Engineer: What is the target?

Analyst: A bacterial protein containing a Nudix hydrolase domain. The site runs across strands, a helical face and neighbouring loops. Every structure and outcome here is computed, and none is measured.

Engineer: The target sequence is: MTEKKGFVRVRIGVLIFERDSILLVHHKKEDRDYWLLPGGGLEARESIEECARRELLEETGYEVAVKKLLFTSETLYPGRERHIMHMNFLAEITGGAPKKPEDERIVDHRFVPLSEFANYKFYPNIKEEIIRAARNNFEGGAEHLGLRWE

The starting nanobody, numbered sequentially along its chain, is: QVQLVESGGGLAKPGGSLRLSCVATGTDLYIRVMGWYRQAPGKDRELVAEINRFRFTNYADSVKGRFTISRDDAKNAVYLQMSDLKSEDTAVYYCNIKASERFYTSGNAQDYWGQGTRVTVSS

Computed backbone of the complex, before any changes:
Amino acid sequence: MTEKKGFVRVRIGVLIFERDSILLVHHKKEDRDYWLLPGGGLEARESIEECARRELLEETGYEVAVKKLLFTSETLYPGRERHIMHMNFLAEITGGAPKKPEDERIVDHRFVPLSEFANYKFYPNIKEEIIRAARNNFEGGAEHLGLRWE
Amino acid sequence: QVQLVESGGGLAKPGGSLRLSCVATGTDLYIRVMGWYRQAPGKDRELVAEINRFRFTNYADSVKGRFTISRDDAKNAVYLQMSDLKSEDTAVYYCNIKASERFYTSGNAQDYWGQGTRVTVSS
């Protein structure tokens, strides 16, 4: 019982930019509709870069390279049933071509101009930190953002 | 391979205006931080203004509210609109295109600089 509960998941998410736009994925689950960074759960025996490459290929068709850690944050849901450590990396497209996601809860992916990004329903609540990092040209060290439930 | 062509400098009276232009060649320039520096006689080169790919700007305190930087990625151009000019704005103004990959560098990439355009503000 206890060992199955207390699972801490690590989610790798990537920030990829083309011109002035950020790549987002559209997640639709029952009656929920929201956007997030492309990426996914880190699996046993894979590296962070392998996770990013696997997830981006599945979700978008792009091949990518991880460049730099920008943020870490933590989501601990009410009731403490889900606990996610987020690691968010700057990354670049190195190849591939855009394609529709394969029958997953991801229904679309889109490059969104950063000027419009603030208006998107996006999880976790780190949009302002992403915009601030873009303002600063992604200079400086990685930042731990703390708990970001919503 | 990268070429920067500056224009728009010249003589102005105090309170006057000038618009500097810098046109660059190169298809990867739209991701770069572009800017203007200036150097007055006997002084070090200093940042005047810069603008990144998302159009966020940074200005020297001495020019805030008087100068405006902008970019036109279709023309690979960066502009400096200078207003309310003062004698202390007299300098050679240099266009600068920073090395790409500012967050990742091997130490081999270099900035690109224009030849400079002179701005003289005098009564």
């Amino acid at each position: 019982m206890t060992e199955k509960k207390g699972f801490v998941r690590v989610r790798i998410g990537v920030l990829i930019f083309e011109r002035d736009s950020i790549l987002l994925v559209h997640h639709k689950k029952e009656d929920r509709d929201y956007w997030l960074l492309p990426g996914g759960g880190l699996e046993a025996r894979e590296s962070i870069e392998e996770c990013a490459r696997r997830e981006l290929l599945e979700e978008t068709g792009y091949e990518v390279a991880v460049k730099k850690l920008l943020f870490t944050s933590e989501t601990l849901y009410p009731g403490r049933e889900r606990h996610i450590m987020h690691m968010n990396f700057l990354a670049e497209i190195t190849g591939g071509a855009p394609k529709k996601p394969e029958d997953e809860r991801i229904v679309d992916h889109r490059f969104v101009p950063l000027s419009e990004f603030a208006n998107y329903k996006f999880y976790p609540n780190i949009k302002e930190e992403i915009i601030r990092a873009a303002r600063n040209n992604f200079e400086g060290g990685a930042e731990h953002l703390g708990l970001r439930w919503e | 391979q990268v070429q920067l062509v500056e224009s728009g400098g010249g003589l102005a009276k105090p309170g006057g205006s000038l618009r500097l232009s810098c046109v660059a060649t190169g298809t990867d320039l739209y991701i770069r931080v572009m800017g203007w520096y200036r150097q007055a006689p006997g002084k070090d080169r200093e940042l005047v203004a810069e603008i990144n790919r998302f159009r966020f700007t940074n200005y020297a305190d001495s020019v805030k509210g008087r100068f405006t930087i902008s970019r036109d990625d279709a023309k690979n151009a960066v502009y400096l609109q200078m207003s309310d000019l003062k004698s202390e704005d007299t300098a050679v103004y240099y266009c600068n295109i920073k090395a790409s990959e500012r967050f990742y560098t091997s130490g081999n990439a270099q900035d690109y600089w224009g030849q400079g355009t002179r701005v003289t503000v005098s009564s």

Where do they meet?

Analyst: The binder's CDR2 lies between the target's Arg19 loop and the helix carrying Ala134 and Arg135. CDR1 also touches Arg19, while CDR3 reaches the target's Lys68 and Leu90.

Engineer: With R53M, is binding to the target tightened or loosened?

Analyst: Seemingly neither, in the prediction. The binder's Arg53, in CDR2, rests against the target's Arg19 and hydrogen-bonds to its backbone. Methionine keeps only the packing, so that bond appears dispensable. The starting sequence remains the working design.

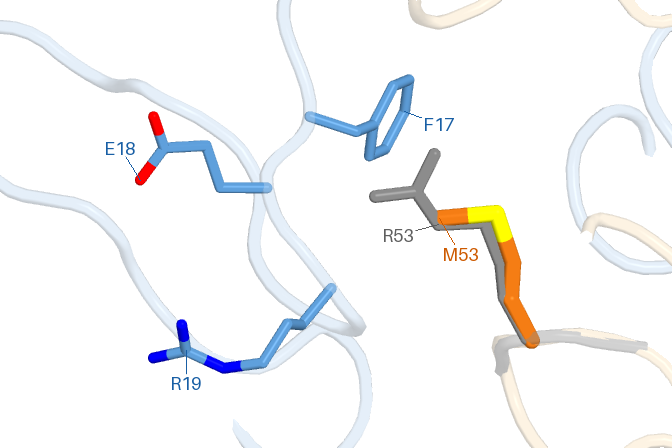
R53M beside the target's Phe17, Glu18 and Arg19, with the old side chain gray, the new one orange and target residues blue. These views use one predicted model apiece and draw its polar contacts as dashes; a bond that most other predictions lack is treated as absent in the text.

Engineer: Is binding worse or better with N52E+F56Q+F103N?

Analyst: Predicted to be far worse, with no reliable placement on the target. The binder's Asn52 normally hydrogen-bonds to the target's Asn137 and the backbone of Ala134 and Arg135. Its Phe56 covers Ala134 and Arg135, and Phe103 covers Lys68 and Leu90. Polar replacements probably suit those greasy contacts poorly, but no mutation is isolated.

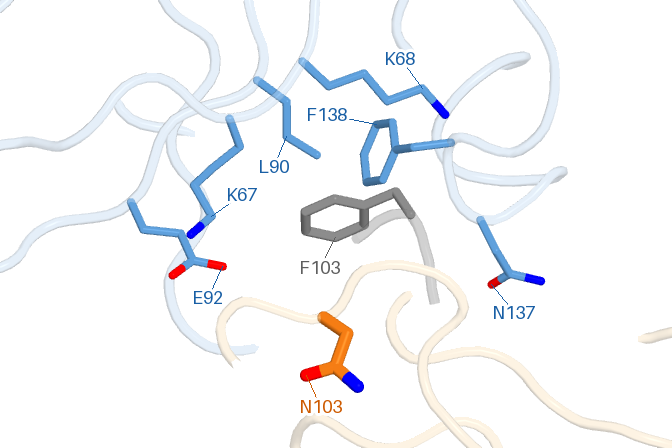
F103N, overlaid on the earlier pose, near the target's Lys68 and Leu90.

Engineer: Would F54L+E101R+R102S help or hurt the interaction?

Analyst: Hurt, badly, according to the prediction, which finds no convincing complex. The binder's Phe54 nestles among the target's Phe17, Asp20, Leu114, Ala134 and Phe138, and leucine may fill this largely hydrophobic pocket less well. Glu101 and Arg102 in CDR3 have no lasting target contact, though they could affect the loop's shape.

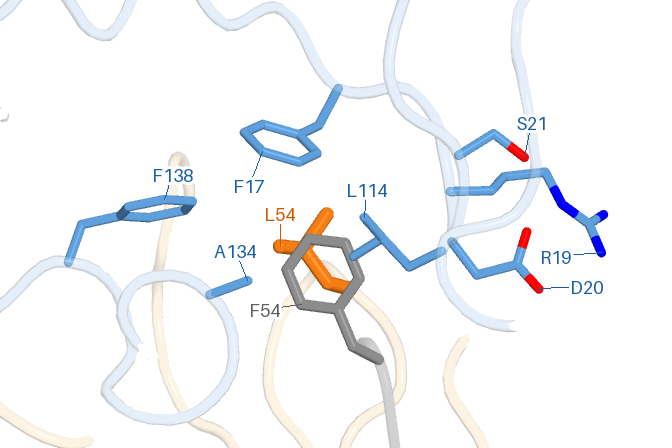
F54L among the target's Phe17, Leu114, Ala134 and Phe138.

Engineer: Is binding preserved, improved or reduced following R53L?

Analyst: Predicted to be preserved, although the pose moves. Leucine loses the backbone bond and only grazes the target's Arg19 and Asp20. The binder's Tyr30 leaves Arg19 and Phe103 leaves Lys68, while its Arg32 gains a possibly compensating hydrogen bond to the target's Asn137 backbone. The working design keeps Arg53.

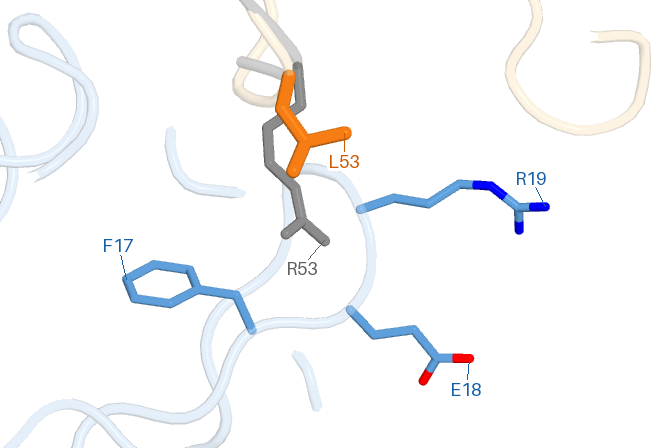
R53L beside the target's Phe17, Glu18 and Arg19.

Engineer: How would binding shift if the binder took on R55K?

Analyst: It is not expected to shift. Arg55 in CDR2 only brushes the target's Asp20, whereas lysine forms a salt bridge with it. Water may offset the benefit of that pairing. The mutation is not kept.

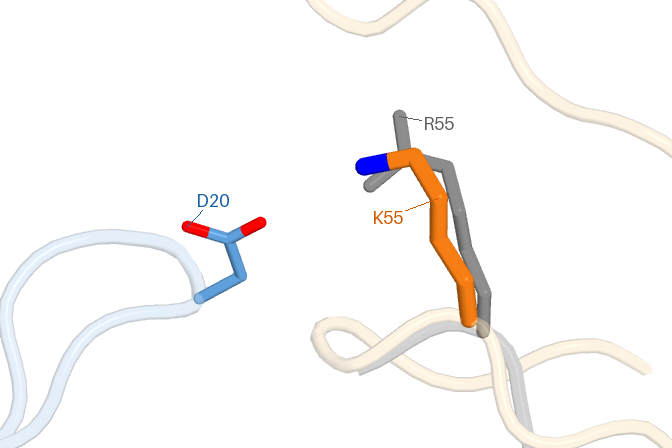
R55K beside the target's Asp20.

Engineer: I only have budget for variants that improve binding. Does F54P+F56I+R102N qualify?

Analyst: It doesn't; predicted binding drops sharply, and the binder finds no settled position. Both CDR2 phenylalanine rings go, one from the pocket and one from the helix. Proline may also distort the loop, and the CDR3 mutation's share is unknown.

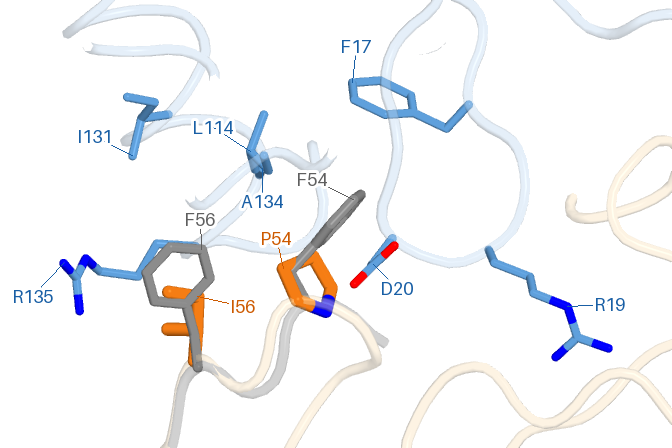
F54P and F56I, overlaid on the earlier pose, near the target's Phe17, Leu114, Ala134 and Arg135.

Engineer: Does F54Y+E101K+F103L tighten or loosen binding?

Analyst: It loosens it greatly, by the look of the prediction, leaving no trustworthy pose. Tyrosine brings a hydroxyl to the hydrophobic pocket, leucine removes the ring lying on the target's Lys68 and Leu90, and lysine reverses a CDR3 charge. Any of these could contribute.

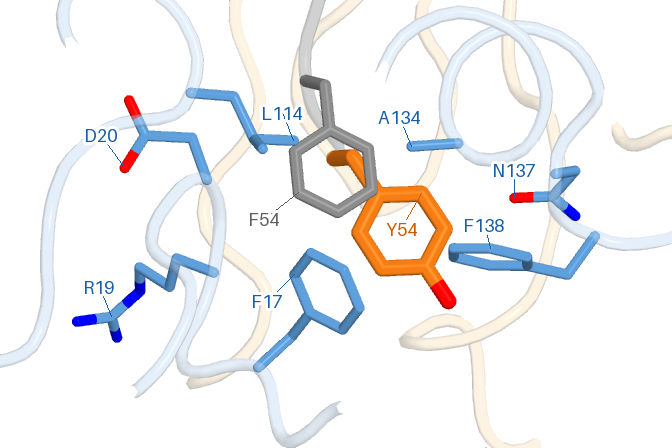
F54Y among the target's Phe17, Leu114, Ala134 and Phe138.

Engineer: Is binding worse or better with R53Y+F54L+F56P?

Analyst: Much worse, as modelled, with no dependable docking. The binder's position 53 tolerates other replacements, so suspicion falls on losing the pocket and helix contacts of Phe54 and Phe56. Tyr53 is not tested alone, however.

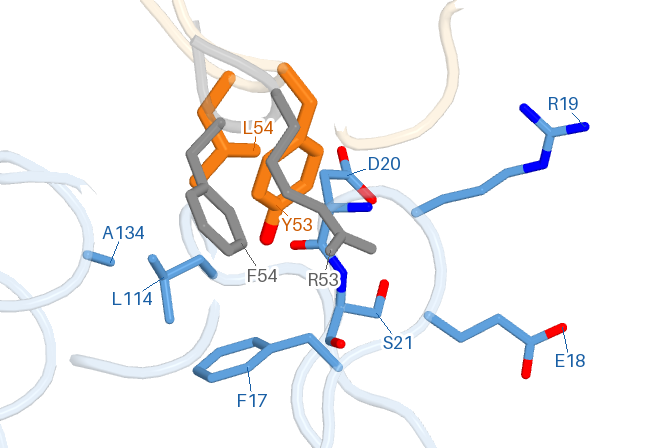
R53Y and F54L, overlaid on the earlier pose, near the target's Phe17, Arg19 and Leu114.

Engineer: Would N52E+F56I+R102D help or hurt?

Analyst: It is predicted to hurt severely, and no clear arrangement emerges. Unlike Asn52, glutamate cannot donate hydrogen bonds to the target's backbone carbonyls. Isoleucine offers the helix no flat face, and R102D adds more negative charge. Their effects cannot be separated.

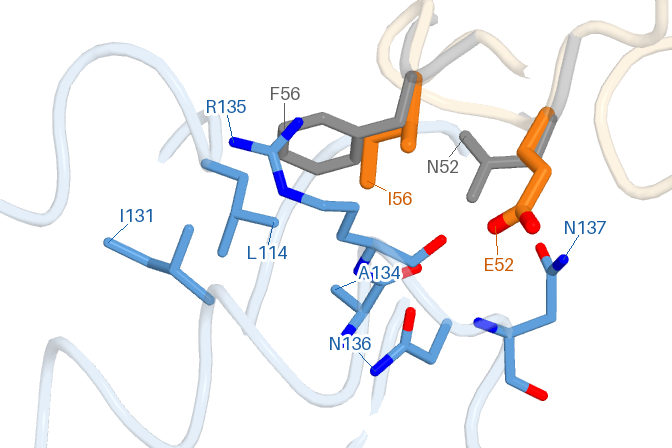
N52E and F56I, overlaid on the earlier pose, near the target's Ala134, Arg135 and Asn137.

Engineer: Is binding preserved, improved or reduced following F56L?

Analyst: Greatly reduced, in the prediction. This mutation alone leaves the complex unresolved. Leucine is still hydrophobic, so the target's Ala134 and Arg135 seem to need the broad aromatic face of Phe56. That fits the other replacements here too, none of which is aromatic.

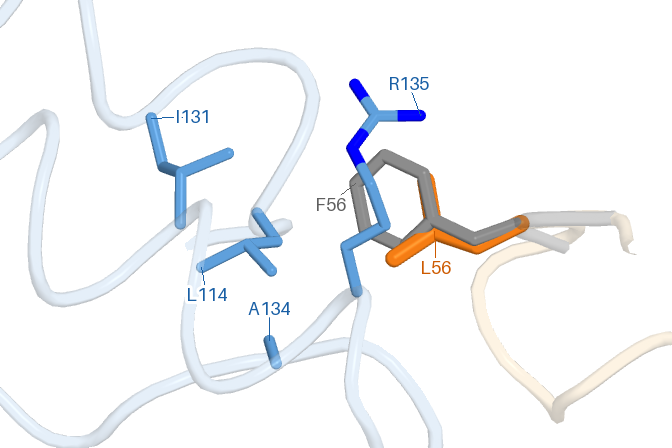
F56L, overlaid on the earlier pose, near the target's Ala134 and Arg135.

Engineer: How would binding shift with V33I+N52I+F56V?

Analyst: It is expected to weaken greatly, with no credible pose. The binder's Val33, in CDR1, only skims the target's Asn137. The other mutations remove Asn52's hydrogen-bonding amide and Phe56's ring, so this says little about Ile33 itself.

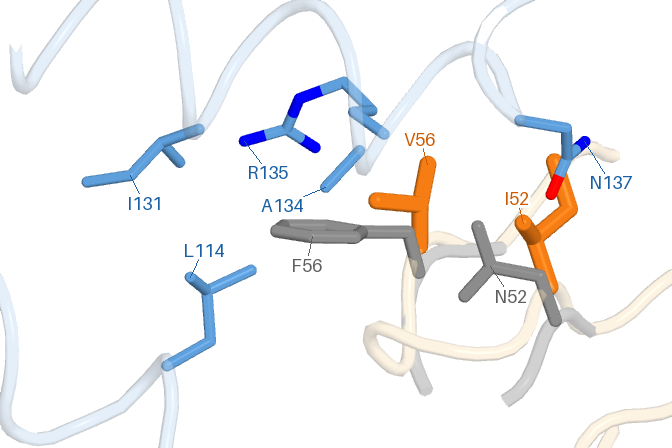
N52I and F56V, overlaid on the earlier pose, near the target's Ala134, Arg135 and Asn137.

Engineer: Does N52R qualify for my budget?

Analyst: It doesn't; computed binding falls steeply, and the placement becomes uncertain. Arginine can donate hydrogen bonds, but is much longer than Asn52. Together with the glutamate and isoleucine designs, this suggests that the end of the target's helix needs a short, neutral, polar partner.

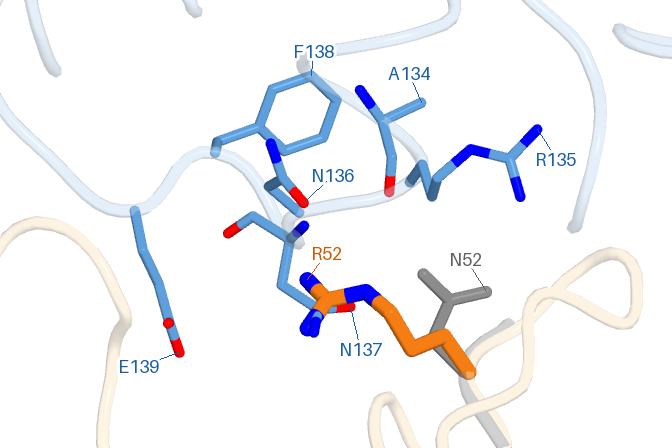
N52R, overlaid on the earlier pose, near the target's Ala134, Arg135 and Asn137.

Engineer: With Y30S+V33I+N108G, is binding tightened or loosened?

Analyst: Tightened, by the look of the prediction. Ser30 still touches the target's Arg19, and the larger Ile33 now sits against Asn137, where valine hardly reaches. Position 108 in CDR3 has no lasting contact either way, but the binder's Tyr104 gains packing against the target's Glu92. Snugger CDR1 contact or a more flexible CDR3 could explain the gain. All three mutations enter the working design.

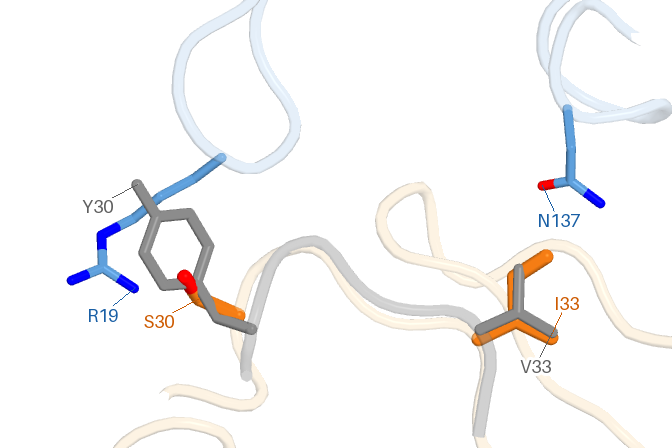
Y30S and V33I beside the target's Arg19 and Asn137.

Engineer: Is binding worse or better with I33P+F54Y+Y104I?

Analyst: Predicted to be far worse than the working design, and the pose moves. Pro33 scarcely reaches the target's Asn137. Tyr54 trades Asp20 and Leu114 for Asn137, and Ile104 leaves Leu90 and Glu92, merely grazing Glu139. The binder's Asn52 loses its bond to Asn137, and Arg53 its bond to Arg19. Arg55, which forms a salt bridge with Asp20 in the working design, now just rests against it. The damage is too widespread to assign.

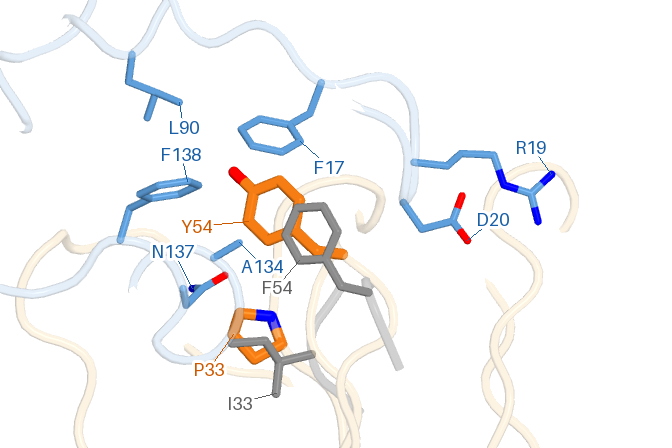
I33P and F54Y near the target's Phe17, Ala134, Asn137 and Phe138.

Engineer: Would E101P help or hurt the interaction?

Analyst: It is predicted to help. Neither glutamate nor proline holds a contact with the target, but the binder's Thr105 gains a hydrogen bond to the target's Lys67. Proline restricts the backbone, so it may steady CDR3 in a suitable shape, although removing the charge could also matter. It joins the working design.

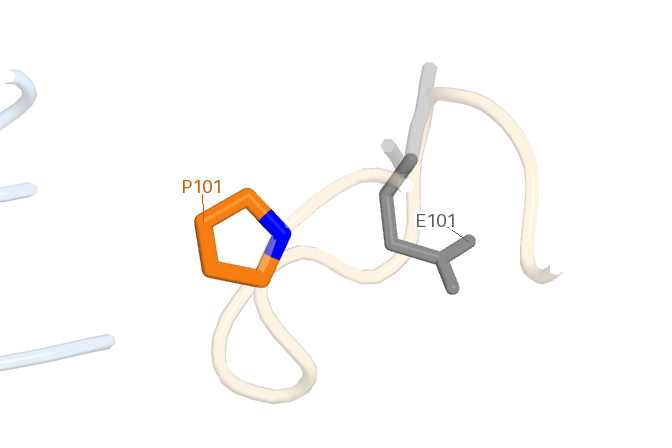
E101P, with the old binder overlaid on the new pose and no target residue close enough to draw.

Engineer: Is binding preserved, improved or reduced following I31H+Y104R+T105S?

Analyst: Sharply reduced, as modelled. The binder's Tyr104 lies against the target's Leu90, whereas arginine only brushes Leu90, Glu92, Asn137 and Phe138. Ser105 keeps threonine's side-chain bonds to Lys67 and Glu92 but loses the backbone bond to Glu92. Position 31 in CDR1 has no lasting contact either way, and Asn52 loses its bond to Asn137. A loosened CDR3 is a plausible cause, but no mutation is isolated.

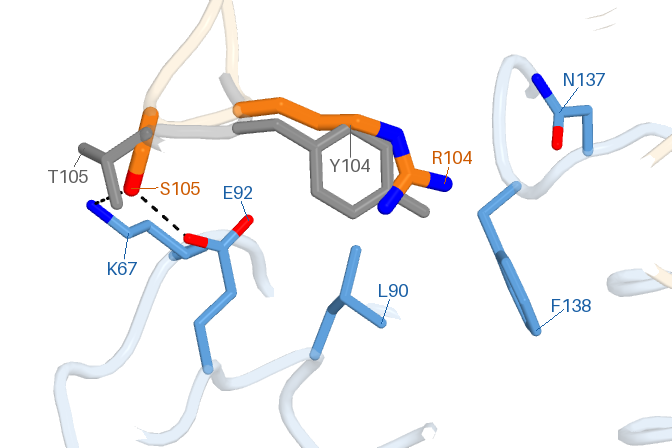
Y104R and T105S near the target's Lys67, Leu90 and Glu92.

Engineer: Which design is best overall?

Analyst: The one carrying Y30S+V33I+N108G+E101P. It is predicted to bind far better than the start, with moderate confidence in its interface. Its sequence is: QVQLVESGGGLAKPGGSLRLSCVATGTDLSIRIMGWYRQAPGKDRELVAEINRFRFTNYADSVKGRFTISRDDAKNAVYLQMSDLKSEDTAVYYCNIKASPRFYTSGGAQDYWGQGTRVTVSS

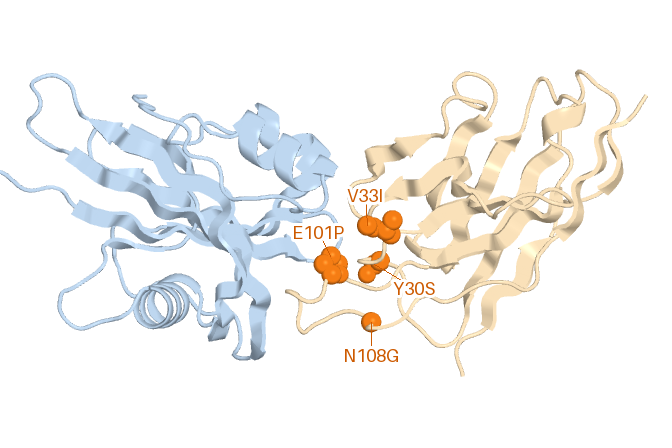
The final complex, with the target pale blue, the binder pale orange and side chains differing from the start as orange spheres.

Engineer: So what does this target want from a binder?

Analyst: The predictions favor a CDR2 anchor: Asn52's compact amide bonding to the target's Asn137 and Ala134 backbone, and Phe56's ring across Ala134 and Arg135. They also favor Phe54 in the hydrophobic pocket, though it is never mutated alone. Position 53 tolerates methionine or leucine, and position 55 takes either arginine or lysine beside the target's Asp20.

In CDR3, they favor aromatic Phe103 and Tyr104 against the target's Leu90, with the hydroxyl-bearing Thr105 bonding to Lys67 and Glu92, and Ser106 to Glu92. Pro101 appears to support that loop indirectly, while Ser30, Ile33 and Gly108 are favored as a set. The predictions argue against long, charged or greasy side chains at 52, non-aromatic ones at 56, and combinations that disturb the rings at 54, 103 or 104.